The target is a putative transcriptional regulator from Archaea.

Target sequence: MKRSRLEIIIDILKVCGEETKKTSIIYKTNLNFIVTEKYLNILVNKKWVEKTENAYRITSEGRTFLNKAIEVNLPSELI

Starting nanobody, numbered sequentially along the chain: EVQLLESGGGLVQPGGSLRLSCAASGRTSRLQVVGWFRQAPGKGREFVATINLKDGKTYYGDSVKGRFTISRDNSKNTAYLQMNSLRAEDTAVYYCAAAHVAFGNDKYDRYYLYWGQGTQVTVSS

Co-folded model of the target and the binder:
């Protein structure tokens, strides 16, 4: 099934713990390169994810969003 | 909409032991982490211990490692902090905290969404 924009954001945040490479994010979320790059740019602009040298890391603001999203049971394909 | 209730605080002599409990109620099924923090008078909030509710992995602050043990009983929605070899510097209000998100060493208070009211631990002769 096709994931909504919000579901994709939540799935990416769930896998962006400490320094996670883009290729690992693609693999863990079962997305493609184009979609993953699009959403990582969105998340960096929102300051929910920060880009390090060649990896991505969830920020405290991203953790706050993810906590609230899980609290209200927003959809996600990842555990 | 999770509520946390600490219990088990009190007065204890140096070298003694206490066990703190943190009972969670409400929509607890999506919690992934419980942590304990403490705050002594005039000091900032200090990380004590955290436990991942799914895999049971634990992390401790340097000042309590080897003396304190965090555990959980998921069937009772309760986490415990066993505090042994207590010292005067362990005197503080102890807070239980919980969140839906865990990424390992979750030692910062800003990572936690829910907080209890605190329980006083006093170590004095």
């Amino acid at each position: 099934m096709k994931r909504s924009r919000l579901e994709i954001i939540i799935d990416i945040l769930k896998v962006c713990g400490e320094e996670t490479k883009k290729t690992s994010i693609i693999y863990k979320t079962n997305l493609n390169f184009i979609v993953t790059e699009k959403y990582l740019n969105i998340l960096v602009n929102k300051k929910w994810v920060e880009k390090t040298e060649n990896a991505y890391r969830i920020t405290s603001e991203g953790r706050t969003f993810l906590n609230k999203a899980i609290e209200v049971n927003l959809p996600s394909e990842l555990i | 909409e999770v509520q946390l209730l600490e219990s088990g605080g009190g007065l204890v002599q140096p070298g003694g032991s206490l066990r703190l409990s943190c009972a969670a109620s409400g929509r607890t099924s999506r919690l992934q982490v419980v942590g304990w923090f403490r705050q002594a008078p005039g000091k900032g909030r200090e990380f004590v211990a955290t436990i991942n509710l799914k895999d049971g992995k634990t992390y401790y602050g340097d000042s309590v490692k080897g003396r304190f043990t965090i555990s959980r009983d998921n069937s009772k929605n309760t986490a415990y902090l066993q505090m042994n070899s207590l010292r005067a510097e362990d005197t503080a209000v102890y807070y239980c905290a919980a969140a839906h998100v865990a990424f390992g060493n979750d030692k910062y208070d800003r990572y936690y969404l829910y907080w209890g009211q605190g329980t006083q631990v006093t170590v004095s002769s």

All structures and outcomes here are model predictions, untested by experiment.

## Variant 1

The edits are R30S+V101W+Y111S. In CDR1, R30 lies against target I70 and N73. In CDR3, V101 packs on target L66 and N67, and Y111 on target R63. The model expects binding to rise, and this becomes the working design.

W101 packs against target K14, L66 and I70 and hydrogen-bonds to the K14 backbone, while both serines only graze the target. Binder R27 now engages target E71, and binder Y108 meets target E18. The indole, with its broad face and NH donor, plausibly drives the gain, though no edit is isolated.

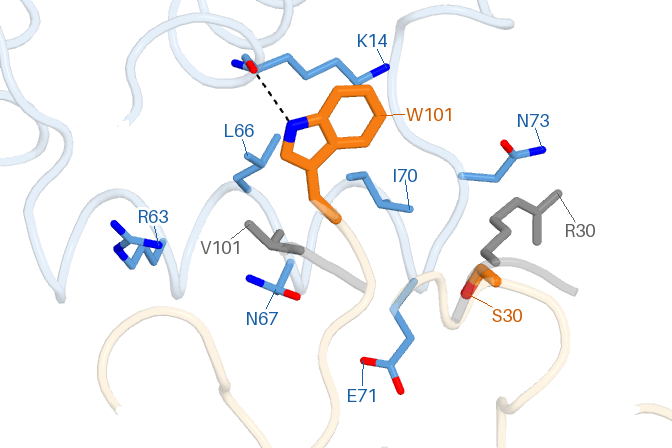
V101W and R30S near target K14, L66, I70 and N73, with old side chains gray, new ones orange and target residues blue. In every panel, a dashed line is a polar contact in that particular model; the text follows the consensus of the predictions, so the two can differ.

## Variant 2

F103L+Y108L replaces two CDR3 rings. F103 nestles among target K14, C16, G17, I58, R63 and L66, and Y108 rests on target E18. Following these edits, the binder is predicted to bind far more weakly, and both are dropped.

No reliable pose emerges. Leucine is still hydrophobic, but may be too small to fill the space around F103.

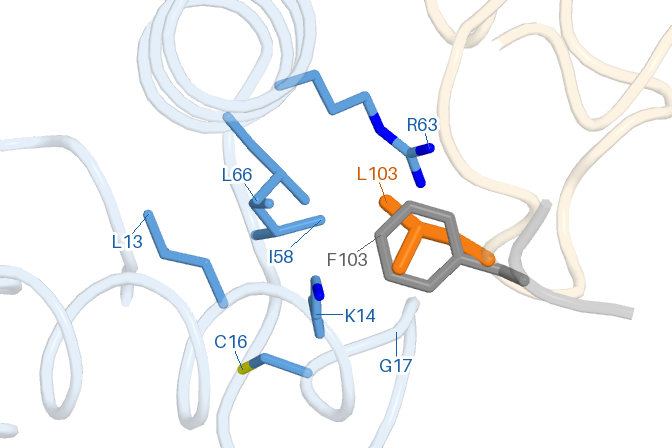
F103L among target K14, G17, I58, R63 and L66.

## Variant 3

W101V+G104L changes the tryptophan against target K14, L66 and I70, and a CDR3 glycine with no steady contact. When the pair enters the working design, predicted binding declines sharply, so neither stays.

The binder cannot be placed confidently. Valine lacks the indole's reach and donor, and leucine could also disturb the loop.

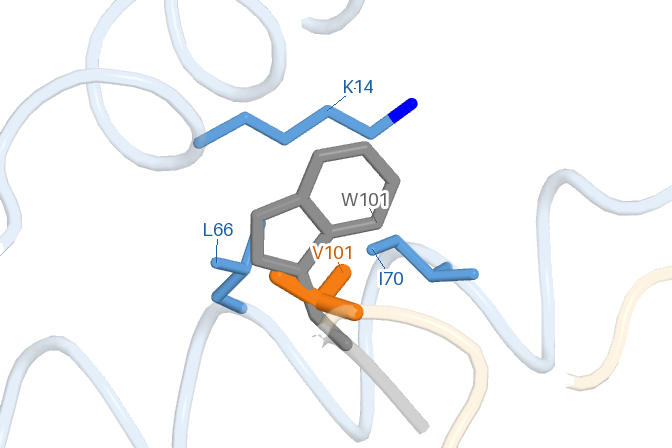
W101V beside target K14, L66 and I70.

## Variant 4

The edits are S30L+W101V+Y108N+S111Q. S30 grazes target I70 and E71, W101 spans target K14, L66 and I70, Y108 touches target E18, and S111 brushes target R63. Carrying these, the binder is expected to bind much worse than the working design, which stands.

The pose is uncertain. W101V is the edit shared with variant 3, making it the leading suspect.

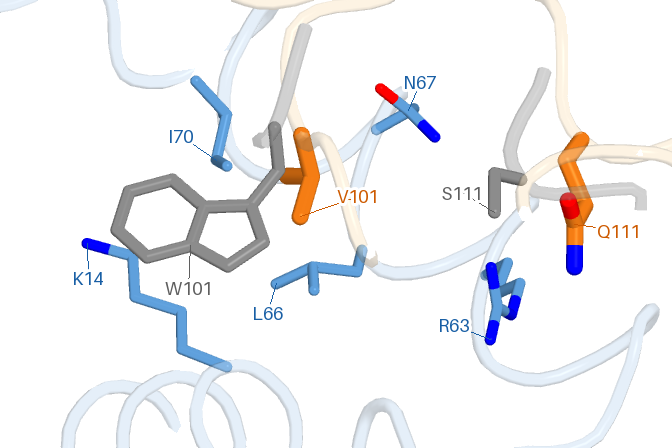
W101V and S111Q with target K14, R63, L66 and I70.

## Variant 5

In Q32R+S111A+L113I, CDR1 residue Q32 has no steady contact, S111 hardly reaches target R63, and CDR3 residue L113 packs on target N67. Here the edits lower predicted binding greatly and are set aside.

No dependable pose results, and the old contacts do not explain so large a loss. A long, charged arginine at 32 might unsettle the binder's loops.

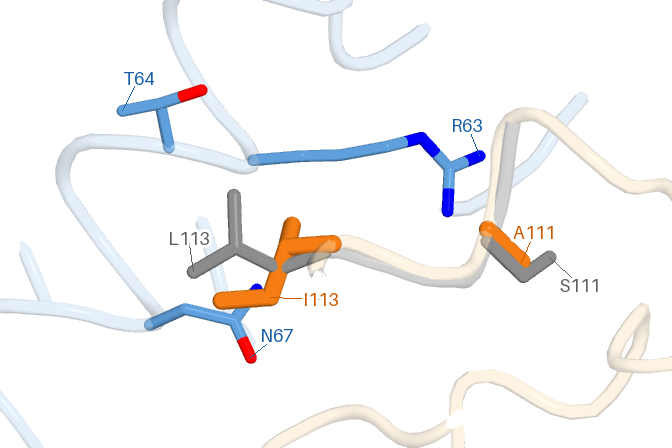
L113I and S111A near target R63, T64 and N67, with the variant laid onto the earlier design's pose.

## Variant 6

S30L+W101V+R110P revisits S30, at the edge of target I70 and E71, and W101, on target K14, L66 and I70. CDR3 residue R110 forms a salt bridge with target E18 and a backbone hydrogen bond to target R63, whose like charge is close by. Predicted binding trails the working design's by a wide margin, and nothing is kept.

There is no trustworthy pose. Besides the missing indole, proline removes a backbone NH and restricts the loop, which may add to the loss.

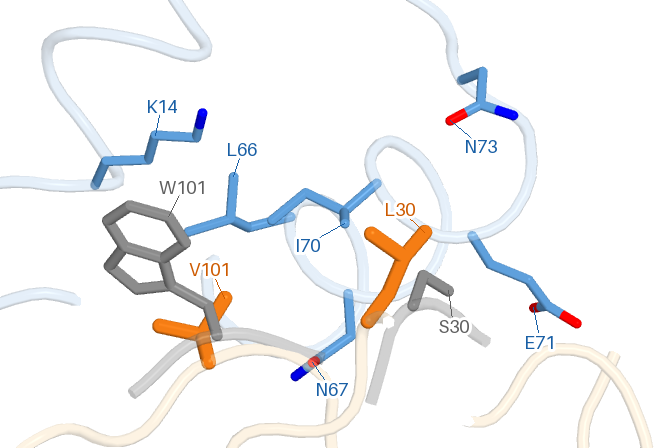
W101V and S30L near target K14, L66, I70 and E71.

## Variant 7

The edits are R27K+Y108F+R110S+S111F. CDR1 residue R27 packs on target E71 and bonds to its backbone. Y108 and R110 meet target E18, while R110 and S111 adjoin target R63. The model expects binding to fall, so the working design is unchanged.

K27 keeps the packing but loses the hydrogen bond, and S110 keeps the backbone bond but loses the salt bridge. F108 rests on target E18, and F111 on target G17 and E18. The added packing apparently cannot repay the lost polar contacts.

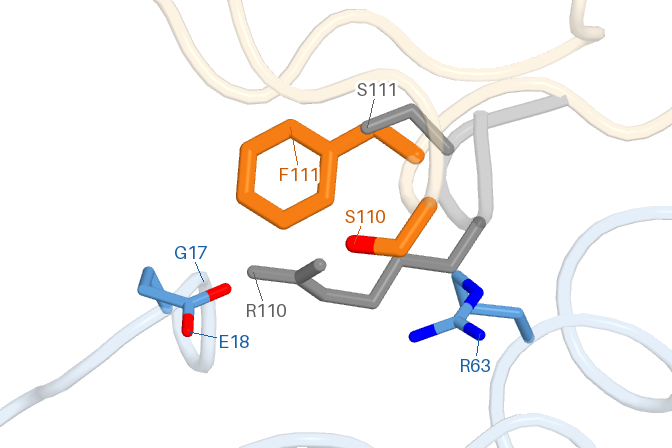
R110S and S111F with target G17, E18 and R63.

## Variant 8

S30L+H100N+W101V+N105G includes CDR3 residue H100, which lies along target N67, I70 and E71 and bonds to N67 through its backbone. S30 skims target I70 and E71, W101 covers target K14, L66 and I70, and N105 has no steady partner. Following these edits, computed binding is far weaker, and they are discarded.

The pose is unresolved. Shrinking both 100 and 101 probably strips too much surface from the target helix.

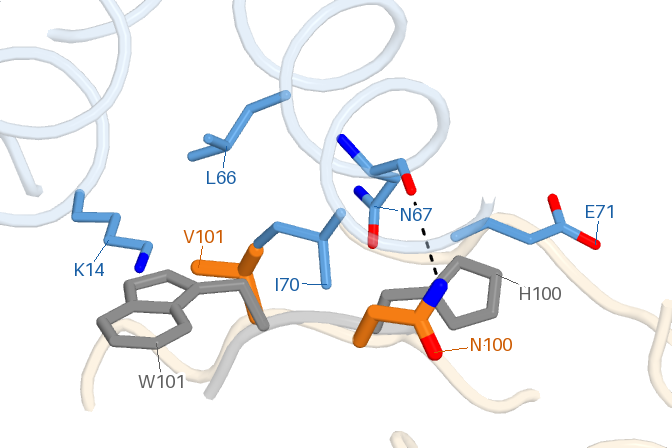
W101V and H100N beside target K14, L66, N67, I70 and E71.

## Variant 9

The edits are S30K+F103G+R110K+L113M. S30 grazes target I70 and E71, F103 fills the hollow around target K14, I58 and R63, R110 links target E18 and R63, and L113 touches target N67. When these are introduced, modelled binding declines steeply, and none is retained.

G103 and K110 hardly touch the target, and binder R27 and Y108 lose their hydrogen bond and packing, respectively. K30 bonds to target N73, M113 reaches target K68, and binder W101 picks up target I58 and R63. These gains seemingly cannot replace the phenyl ring and the other lost contacts.

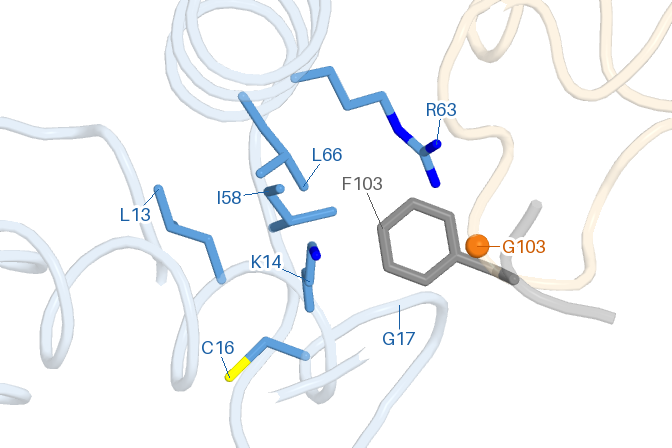
F103G among target K14, G17, I58, R63 and L66.

## Variant 10

R27H+S30D+F103Y+S111P alters R27 on target E71, S30 beside target I70 and E71, F103 in its hollow, and S111 near target R63. Carrying them, the binder is predicted to bind far worse than the working design, which remains.

No pose is convincing. Aspartate near the acidic target E71, proline in CDR3 and a hydroxyl in the hollow are all possible causes.

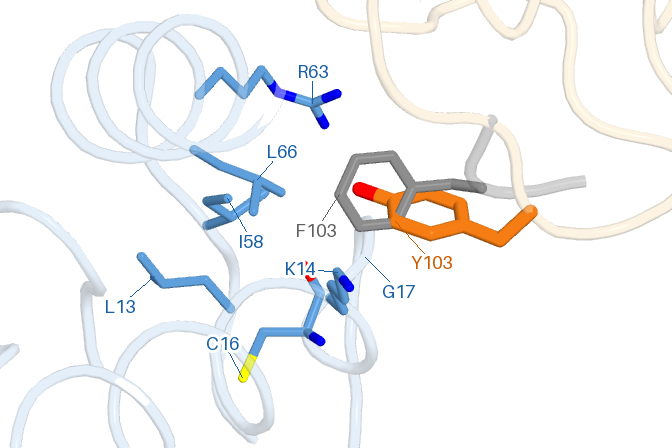
F103Y near target K14, I58, R63 and L66, with the variant laid onto the earlier design's pose.

## Variant 11

In S30N+F103Y+R110F, S30 brushes target I70 and E71, F103 contacts the hollow from target C16 to L66, and R110 pairs with target E18 and bonds to target R63. Here the edits lower predicted binding and are not adopted.

N30 bonds to target N73 and the I70 backbone. Y103 bonds to the target L13 backbone but loses C16 and L66. F110 only packs on target R63, and both the salt bridge and binder Y108's contact with target E18 disappear. Tyrosine can thus fit, but the new hydrogen bonds appear not to offset these losses.

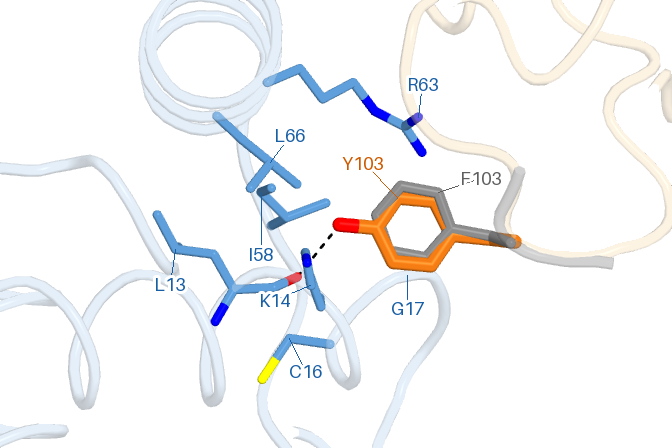
F103Y with target L13, K14, C16, I58 and L66.

## Variant 12

Y108E+R110P changes both residues that contact target E18, one by packing and one by a salt bridge. Predicted binding falls far short of the working design's, and the pair is dropped.

The binder finds no settled pose. Glutamate may repel target E18 just as proline removes the compensating charge and constrains the backbone.

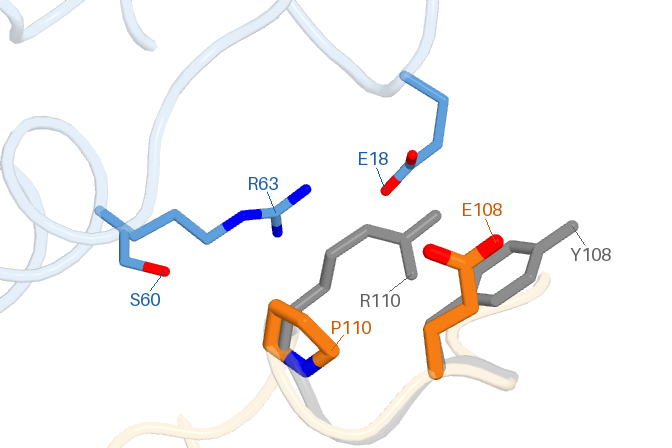
R110P and Y108E near target E18, S60 and R63, with the variant laid onto the earlier design's pose.

## Variant 13

R27S+F103L+R110Y+L113M replaces R27 on target E71, F103 in the hollow, R110 between target E18 and R63, and L113 on target N67. The model expects binding to fall heavily, so none carries forward.

As in variant 2, leucine at 103 comes with an unreliable pose, although losing both arginines could also matter.

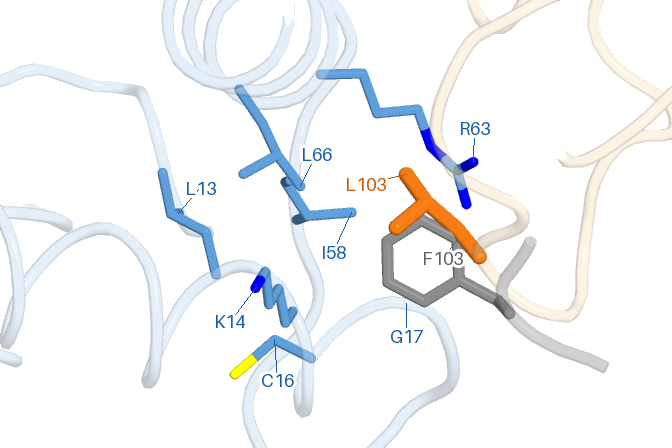
F103L beside target K14, C16, I58, R63 and L66.

## Variant 14

The edits are H100N+Y108N+S111W. H100 lines target N67, I70 and E71, Y108 lies on target E18, and S111 just reaches target R63. Following them, the binder is expected to bind much more weakly, and the working design stands.

The placement is uncertain. Asparagine may cover the helix less well than histidine, or tryptophan may crowd position 111.

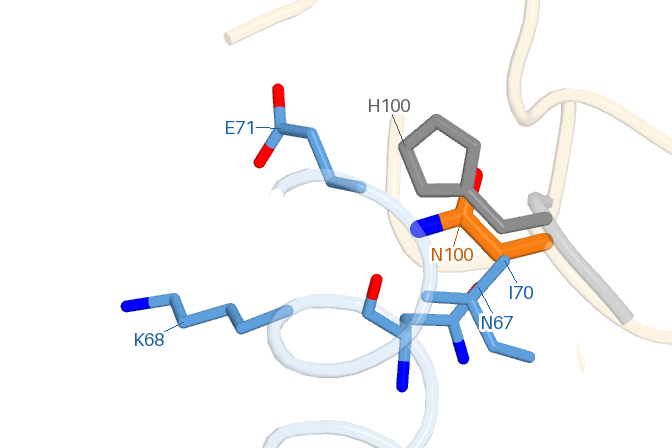
H100N near target N67, I70 and E71, with the variant laid onto the earlier design's pose.

## Variant 15

Y108N+S111A+L113I+Y114W lies wholly in CDR3. Y108 touches target E18, S111 grazes target R63, L113 packs on target N67, and Y114 hydrogen-bonds to target E71. When these enter the working design, predicted binding improves, and all are carried forward.

N108 bonds to target S60, and both it and A111 pack on target R63. The A111 backbone bonds to target N67, I113 extends to target K68, and W114 packs on target E71. Binder H100 now bonds to E71, and binder R27 and S30 reach target L74. Binder R110 loses its salt bridge, and W101 its contact with target I70.

CDR3 appears to settle more closely along the helix. Y108N, S111A and L113I all featured in weaker variants, so their value may depend on the accompanying edits.

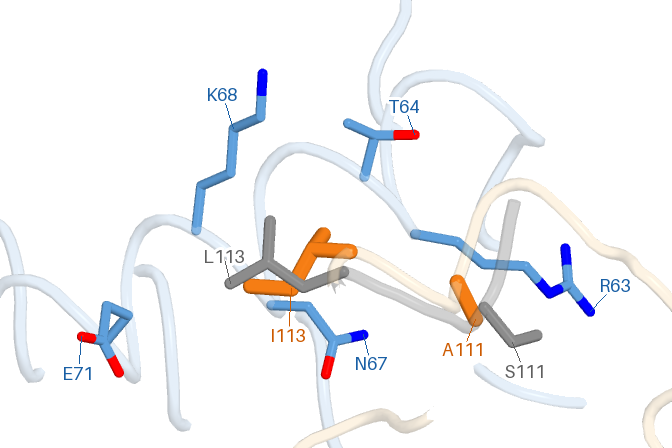
L113I and S111A with target R63, N67 and K68, with the old binder laid onto the new pose.

## Variant 16

V33A+G104D changes one CDR1 and one CDR3 residue, neither in steady contact with the target. Carrying both, the binder is predicted to bind better, and it becomes the working design.

Neither new residue makes a steady contact, and binder A111 stops packing on target R63, so contacts do not explain the gain. An effect on loop shape or overall charge is possible.

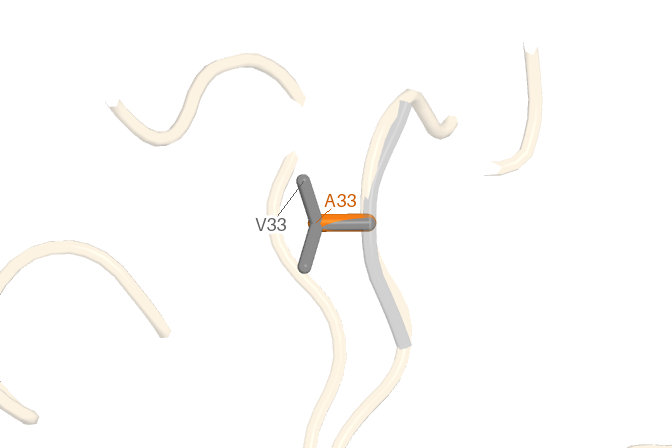
V33A, with no target residue close enough to be drawn.

## Variant 17

The edits are H100K+W101S+F103W+R110H. H100 engages target N67, I70 and E71, W101 packs on target K14 and L66, and F103 on target K14, C16, G17 and I58. R110 now rests on target S60 and hydrogen-bonds to target T64. Here the edits lower computed binding drastically and are rejected.

No credible pose remains. Several central contacts change together, so the likely disruption cannot be assigned to one edit.

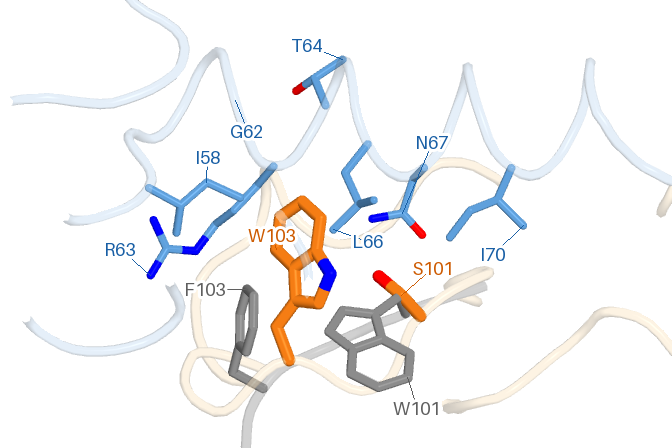
F103W and W101S near target I58, R63, L66 and I70, with the variant laid onto the earlier design's pose.

## Final design and target preferences

The best design is variant 16, which carries R30S+V33A+V101W+G104D+Y108N+Y111A+L113I+Y114W relative to the start. Its modelled interface is confident, and it is predicted to bind far better than the starting nanobody.

Final sequence: EVQLLESGGGLVQPGGSLRLSCAASGRTSSLQAVGWFRQAPGKGREFVATINLKDGKTYYGDSVKGRFTISRDNSKNTAYLQMNSLRAEDTAVYYCAAAHWAFDNDKNDRAYIWWGQGTQVTVSS

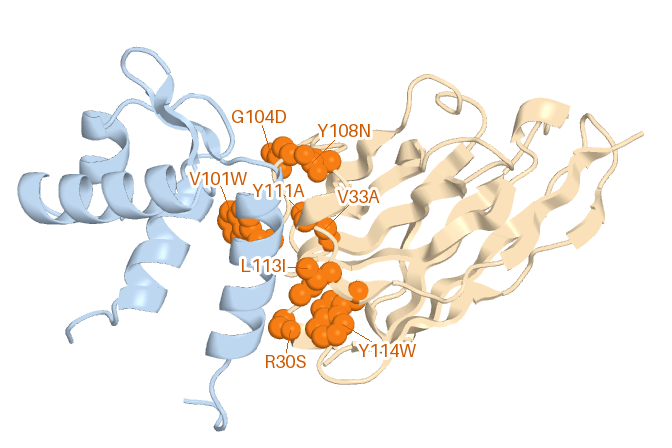
The whole final complex, with the target pale blue, the binder pale orange and side chains that differ from the start as orange spheres.

The predictions favor a CDR3 that follows the target helix from S60 to E71 and sets aromatic rings against the neighboring surface. Binder 101 suits tryptophan, on target K14 and L66, and 103 suits phenylalanine, on target K14, C16, G17 and I58. Histidine at 100 combines packing with a hydrogen bond to target E71.

Polar contacts appear to hold this arrangement in place: binder D106 pairs with target R63, N108 bonds to target S60, R110 bonds to target T64, and the backbones of 100, 101 and 111 bond to target N67. The favored design also has a small residue at 111, isoleucine at 113 against target N67 and K68, and tryptophan at 114 on target E71. In CDR1, R27 and S30 meet target L74.

The predictions disfavor shrinking 101, proline at 110 or 111, and replacing R27, H100, F103 or R110. Every variant changed several residues, so these preferences are inferred from combinations.